A binder for this site has to satisfy two kinds of chemistry at once. The target is the exo-alpha-sialidase from Bacteroidota, or possibly one domain of it, and the face in question is rich in strands. Greasy side chains (M49, L56, L63) lie near two basic ones (R76, K77), while S46, D47, T58, T59 and D60 offer smaller or more polar surface. All the structures and outcomes here are computed, not measured, and any of them may be wrong.

Target sequence: MPIMINRGKEMLRISPKDSKKIEYSTNQGRTWIVRYSGSSNTGAFSDLMDAGKEILGTTDKGLYYSTNDGRTWICRKRG

Starting nanobody: DVQLVESGGGLVQPGGSLRLSCAASESISSFSFLAWYRQGPGEQRELVAVILDDHEKYYADSVKGRFTISRDNAKNMVYLLMSNLRPEDTAVYYCNRADHTPWGQGTQVTVSS

Backbone model:
């Protein structure tokens, strides 16, 4: 089961087809749309955490965060 | 391979407190971050707290203000102090370092009236 978080009006998940991607759903997981297509810099996600003001993501490149609902990801800590 | 062994769980009433411990088999001082996860009955494992090597901390919104993560590098220990516990905190709790450390057996926390 892919890792996902429920943020109320939408859900976010690590794509089961490509772990570099983040997808969202506005219909309780019935359909999913790519929100973040990934990059070599962010790498492959393993976990997500809804920390309120930000979302944390762990990847094979380190710890990343997003302040815009998973649209862009900034490195907090490499490795 | 580093081993992380969880302990300190138990049965507690709502509003109660517990301190979970995570003992590492090797030095943790060079680990860039460590984390606590939990998995409730029929639920996926979720990340609940993260502590970095500079002791910066992040919490899932569902536990913010109630849980405190800390690390003691000299003792190779990570802790999760849980207060004001609720039935929805019932889960097996695990510590890990960013998905590449073998998962331990976890420690069961049960919050019930």
């Amino acid at each position: 089961m892919p890792i996902m978080i429920n943020r109320g009006k939408e859900m976010l998940r690590i794509s089961p087809k490509d772990s570099k991607k983040i997808e969202y759903s506005t219909n309780q997981g019935r359909t999913w749309i790519v929100r973040y297509s990934g990059s070599s810099n962010t790498g492959a996600f393993s976990d997500l955490m809804d920390a309120g003001k930000e979302i944390l993501g762990t990847t094979d490149k380190g710890l990343y965060y997003s302040t815009n609902d998973g649209r862009t990801w900034i490195c907090r800590k490499r490795g | 391979d580093v081993q992380l062994v969880e302990s300190g769980g138990g049965l507690v009433q709502p509003g109660g407190s517990l301190r979970l411990s995570c003992a590492a088999s090797e030095s943790i001082s060079s680990f860039s971050f460590l984390a606590w996860y939990r998995q409730g009955p029929g639920e996926q494992r979720e990340l609940v707290a993260v502590i970095l090597d500079d002791h910066e901390k992040y919490y899932a919104d569902s536990v913010k203000g109630r849980f405190t993560i800390s690390r003691d590098n000299a003792k190779n220990m990570v802790y999760l102090l849980m207060s004001n516990l609720r039935p929805e905190d019932t889960a097996v709790y695990y510590c890990n370092r960013a998905d590449h450390t073998p998962w331990g057996q976890g420690t069961q926390v049960t919050v019930s009236s």

Residues are counted sequentially along each chain, not by an antibody scheme. In the starting nanobody, F33 in CDR1 packs on T58 and L63. In CDR2, L52 packs on R76 and K77, D53 forms a salt bridge with K77, D54 forms one with R76, and Y58 packs on E54, L56 and R76. The framework contributes too, with Y37 at D47 and L47 and A60 at M49. This design is the first baseline.

The first candidate carries F33Y/D53E/Y58R, one replacement in CDR1 and two in CDR2. Its predicted binding is weaker, so the baseline stands. Y33 keeps the packing on T58 and L63, and E53 keeps the salt bridge with K77. At 58, the tyrosine's packing and hydrogen bond at R76 give way to an arginine that pairs with E54 but sits close to R76, and D54 loses its own salt bridge there. Repulsion between like charges is a plausible reason, though the three changes are not separated.

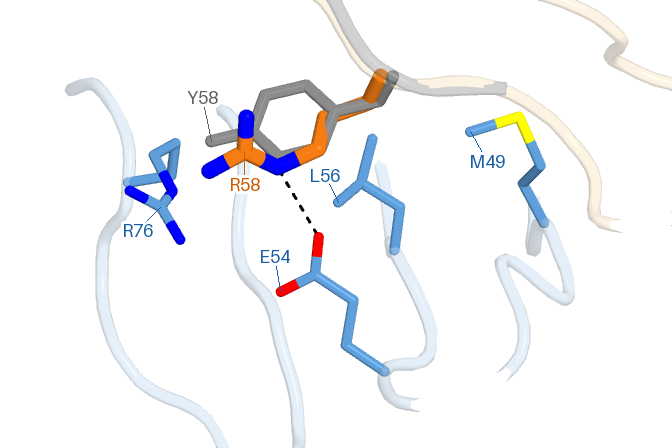
Close-up of Y58R, with the old side chain gray, the new one orange, and target residues M49, E54, L56 and R76 blue. Throughout, dashed lines are the polar contacts of just the one model drawn; the description keeps to bonds found in a majority of the models.

The next candidate combines L52I/Y59T in CDR2 with D99L in CDR3. Predicted affinity is much lower, and the baseline is kept. Before the change, L52 packs on the basic pair, Y59 only grazes M49, D50 and A51, and D99 lies near S46 and D47 with little real contact. Afterwards the model finds no reliable placement for the binder, so the contacts cannot explain the drop.

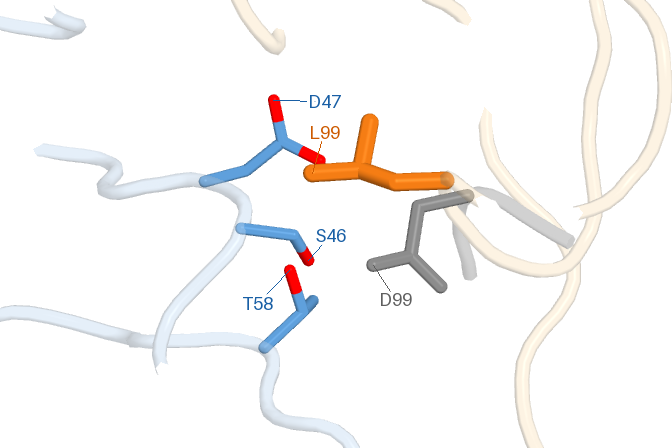
Close-up of D99L laid onto the earlier design's pose, with target residues S46, D47 and T58.

D53S/D54E/Y59F stays entirely within CDR2. The calculation disfavors it, and the baseline is unchanged. F59 touches M49, D50 and A51 as lightly as Y59 did, but neither S53 nor E54 holds a steady contact with the target. The likely cost is the loss of both salt bridges to the basic pair; E54 is still acidic, so charge without a settled contact seems not to be enough.

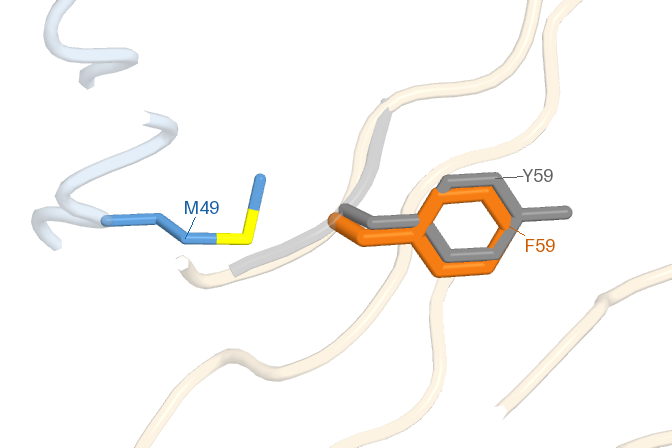
Close-up of Y59F beside target residue M49.

Another CDR2 candidate is L52E/Y58D, which places acids at two positions that face R76. It is predicted to be strongly deleterious, and the baseline remains. L52's packing on R76 and K77 and Y58's broad contact with E54, L56 and R76 are both replaced, and no dependable pose emerges. The contacts therefore give no explanation.

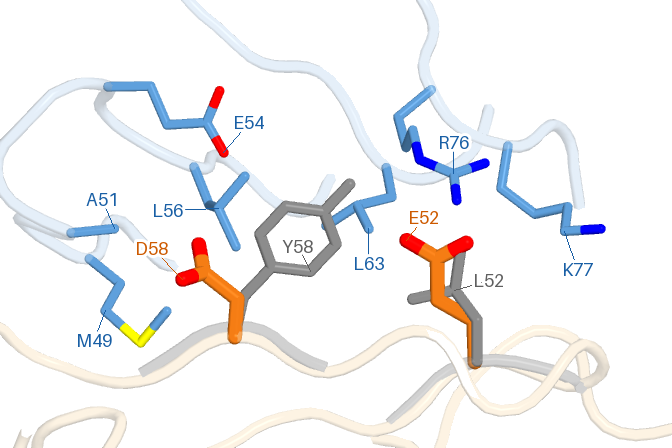
Close-up of Y58D and L52E laid onto the earlier design's pose, with target residues including E54, L56, R76 and K77.

F31I/L52D/D99Y touches all three CDRs. It is predicted to boost binding by a large margin, and all three replacements pass into the new baseline. Residue 31 has no steady contact before or after. D52 still packs on K77 and adds a salt bridge with it, while Y99 packs on T59 and D60, where D99 made almost no contact. F33 also gains K77 and G79, although D54 loses its salt bridge with R76. An acid beside a lysine and an aromatic ring in place of a small charged group would both fit the gain, but their shares are unknown.

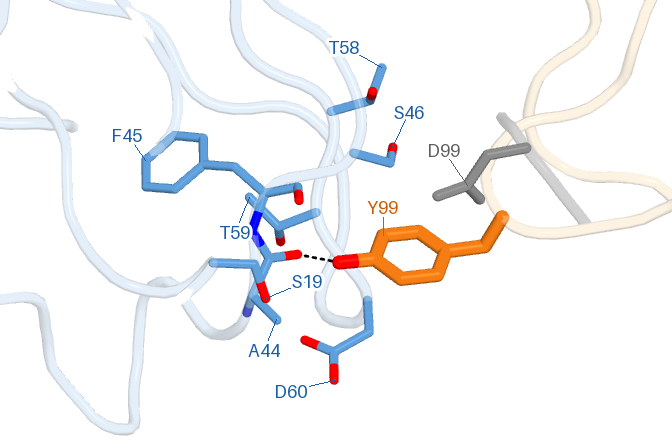
Close-up of D99Y, with target residues including A44, S46, T59 and D60.

S32F/Y59W enlarges one side chain in CDR1 and one in CDR2. Predicted binding is far weaker, so the baseline holds. F32 packs on G79 just as S32 did, and W59 brushes M49 and A51 as Y59 did. The losses lie elsewhere: F33 leaves K77 and G79, and K64 drops its hydrogen bond to the backbone of A51. Added bulk may be disturbing its surroundings.

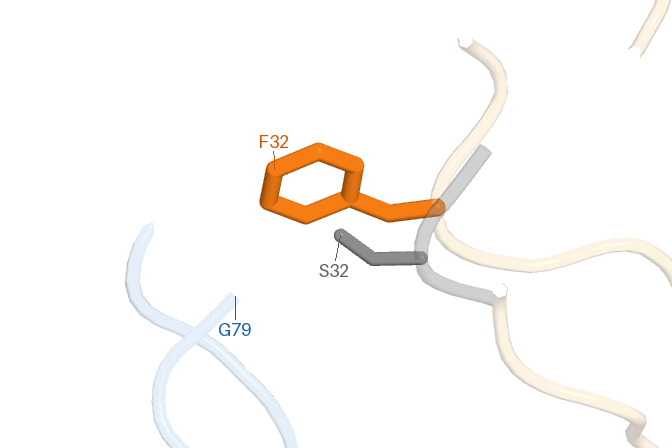
Close-up of S32F beside target residue G79.

D53A/Y59K follows, again in CDR2. Predicted affinity falls sharply, and the baseline does not move. D53 starts with a salt bridge to K77, and Y59 with only a light touch on M49 and A51. The modelled candidate has no trustworthy placement, but alanine has no charge with which to pair with K77, which may be part of the cause.

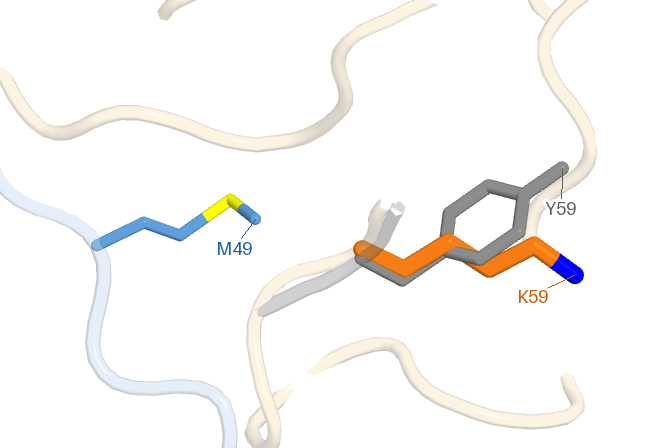
Close-up of Y59K laid onto the earlier design's pose, with target residue M49.

F33V/D54L/Y99F changes one residue in each CDR. The calculation disfavors it, leaving the baseline in place. F33 packs on G62, L63, K77 and G79, whereas V33 only grazes L63. D54's salt bridge with K77 shrinks to a glancing contact from L54, and D52 loses its salt bridge as well. F99 actually spreads further than Y99, adding A44, F45 and S46. Lost charge pairing at K77 probably outweighs that gain.

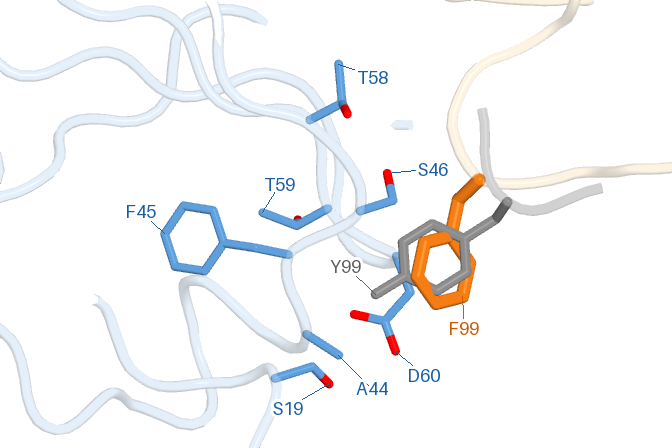
Close-up of Y99F, with target residues including A44, F45, S46, T59 and D60.

In S32N/D54N/Y59F, each new side chain is close in size to the old one. Predicted binding is nevertheless much weaker, and the baseline stays. N32 still packs on G79, and F59 still touches M49 and A51 only lightly. The visible change is at 54, where neutral asparagine cannot form the salt bridge that D54 makes with K77. That is the likeliest reason, though it may not account for so large a drop.

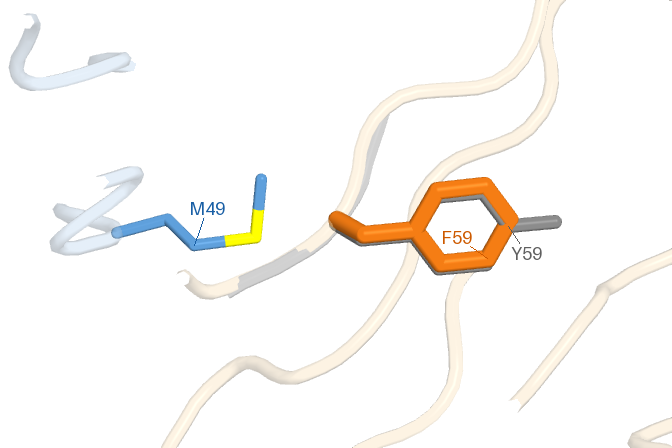
Close-up of Y59F beside target residue M49.

S32I/A98P pairs a CDR1 replacement with one in CDR3. Predicted affinity is higher, and both replacements join the baseline. I32 packs on K77 as well as G79, where S32 reached only G79. P98 packs on T58, as A98 did. The larger nonpolar side chain at 32 offers a reason for the gain, but proline's contribution is not isolated.

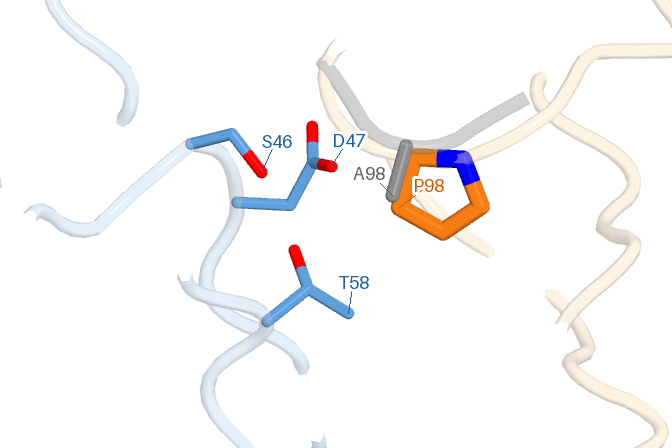
Close-up of A98P, with target residues S46, D47 and T58.

Y58Q/Y99H replaces two tyrosines with smaller polar residues. It is predicted to be neutral, so the baseline is retained. Q58 keeps L56 and R76 but gives up L63. Y99 now hydrogen-bonds to the backbone of A44 and packs on A44, S46, T59 and D60; H99 gives up A44 but hydrogen-bonds to S46 and to the backbone of T59 and D60. New polar contacts plausibly offset the lost packing.

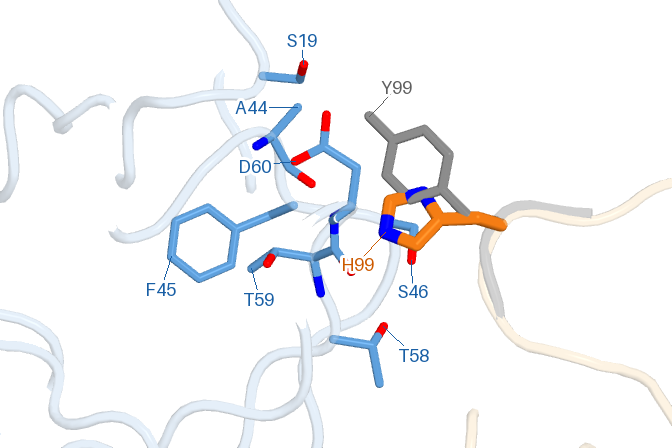
Close-up of Y99H, with target residues including A44, S46, T59 and D60.

P98G/Y99F alters two neighbors in CDR3. Predicted binding is weaker, and the baseline is kept. G98 leaves T58 and merely skims S46 and D47, while F99 retains only S46 from Y99's contacts. F33 also moves off K77 and G79 and onto T58. Phenylalanine has no hydroxyl to hydrogen-bond with A44, and glycine has no side chain to pack, so both changes may contribute.

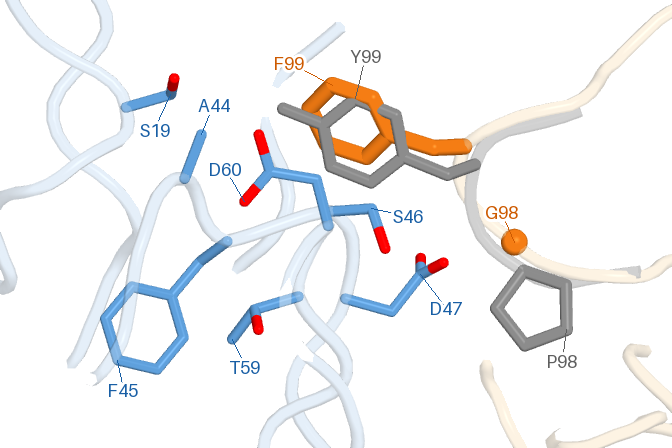
Close-up of Y99F and P98G, with target residues including A44, S46, D47, T59 and D60.

D53E/Y59K/P98I spans CDR2 and CDR3. It is predicted to be severely deleterious, and the baseline survives. The residues replaced are D53 with its salt bridge to K77, Y59 with its faint contact at M49 and A51, and P98 with its packing on T58. No firm placement is predicted, so the contacts leave the result unexplained.

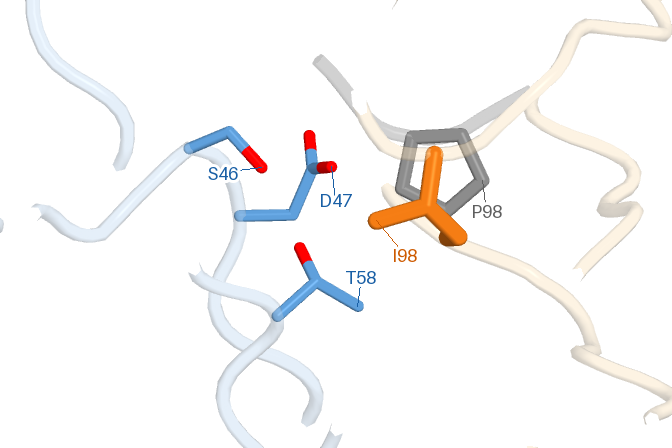
Close-up of P98I laid onto the earlier design's pose, with target residues S46, D47 and T58.

I32V/F33L/D52V puts smaller or uncharged side chains around K77. The calculation disfavors it, and the baseline stands. V32 keeps G79 but loses K77; L33 keeps G62 and L63 but loses K77 and G79; V52 still packs on K77 but without a salt bridge. Weaker coverage of the lysine is the common thread and the probable cause.

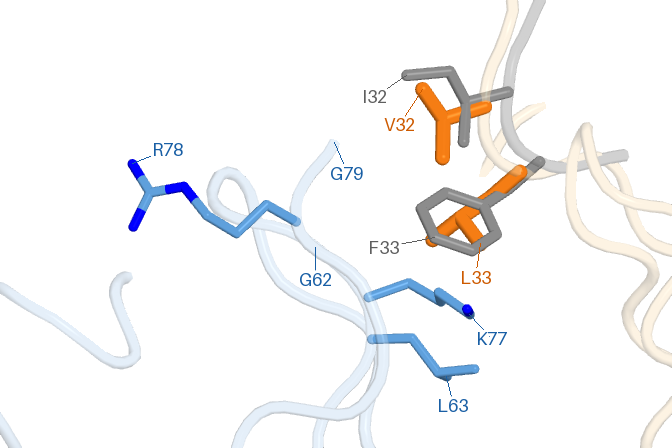
Close-up of F33L and I32V, with target residues including G62, L63, K77 and G79.

F33W/Y58T/Y99F again changes one residue in each CDR. Predicted affinity is lower, so the baseline is unchanged. W33 packs on T58 and L63 but leaves G62, K77 and G79. The binder's new threonine at 58 packs on M49 and L56 and hydrogen-bonds to R76, losing L63. F99 loses both its packing and its hydrogen bond at A44. The larger ring at 33 seems not to fit F33's place, although any of the three could be responsible.

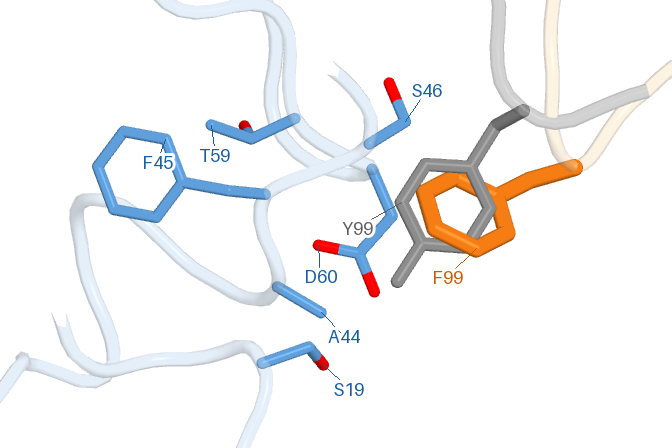
Close-up of Y99F, with target residues including A44, S46, T59 and D60.

F33Y/D53E/P98R also draws on all three loops. It is predicted to diminish binding greatly, and the baseline stays. Y33 packs on T58 and L63 but no longer on G62, K77 or G79. E53 only grazes K77, and R98 gives up T58 for slight contact with D47, D60 and G79. Y99 loses A44 and T59 as well. The lost salt bridge at K77 is a reasonable suspect, but not an isolated one.

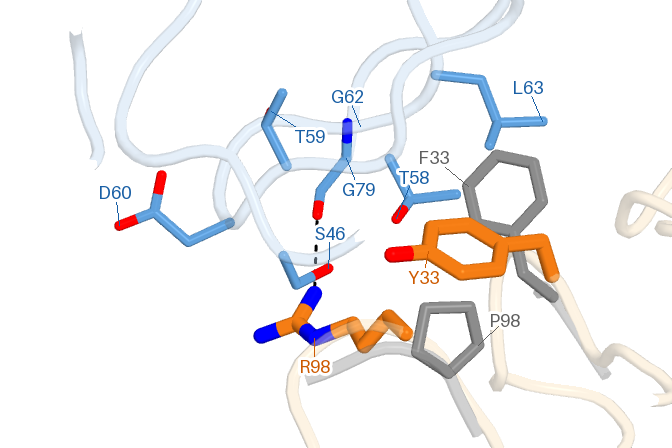
Close-up of F33Y and P98R, with target residues including T58, D60, L63 and G79.

The overall best is therefore the baseline set by S32I/A98P, which carries F31I, S32I, L52D, A98P and D99Y. Its predicted binding is far stronger than that of the starting nanobody.

Best design: DVQLVESGGGLVQPGGSLRLSCAASESISSIIFLAWYRQGPGEQRELVAVIDDDHEKYYADSVKGRFTISRDNAKNMVYLLMSNLRPEDTAVYYCNRPYHTPWGQGTQVTVSS

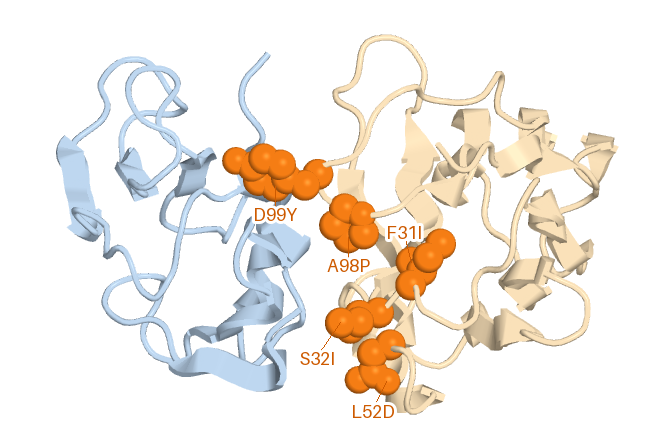
The whole complex, with the target pale blue, the binder pale orange, and the side chains that differ from the start shown as orange spheres.

What the predictions favor at this site is a cluster of acids around K77, flanked by nonpolar and aromatic packing. D52, D53 and D54 all pair with that lysine in the best design. Every candidate that replaces D53 or D54 ranks lower, even when glutamate keeps the charge, so aspartate looks the safer choice. At 33, phenylalanine covers G62, L63, K77 and G79, and tyrosine, valine, leucine and tryptophan all appear only in weaker candidates. Isoleucine suits 32, where phenylalanine, asparagine and valine do not help.

In CDR3, position 99 wants a ring that can also hydrogen-bond: tyrosine and histidine come out level, while phenylalanine appears only in weaker candidates. Proline at 98 packs on T58, and glycine, isoleucine and arginine all accompany losses. At 58, tyrosine or glutamine is tolerated, but arginine beside R76 is best avoided. Y59 makes little contact, yet no candidate that replaces it improves, so it is prudent to leave it alone. The framework contacts, Y37 and L47 at D47, A60 at M49, and D61 at D50, are never tested by replacement and are best preserved. Since nearly every candidate combines several changes, these preferences are guides for single-replacement tests, not settled rules.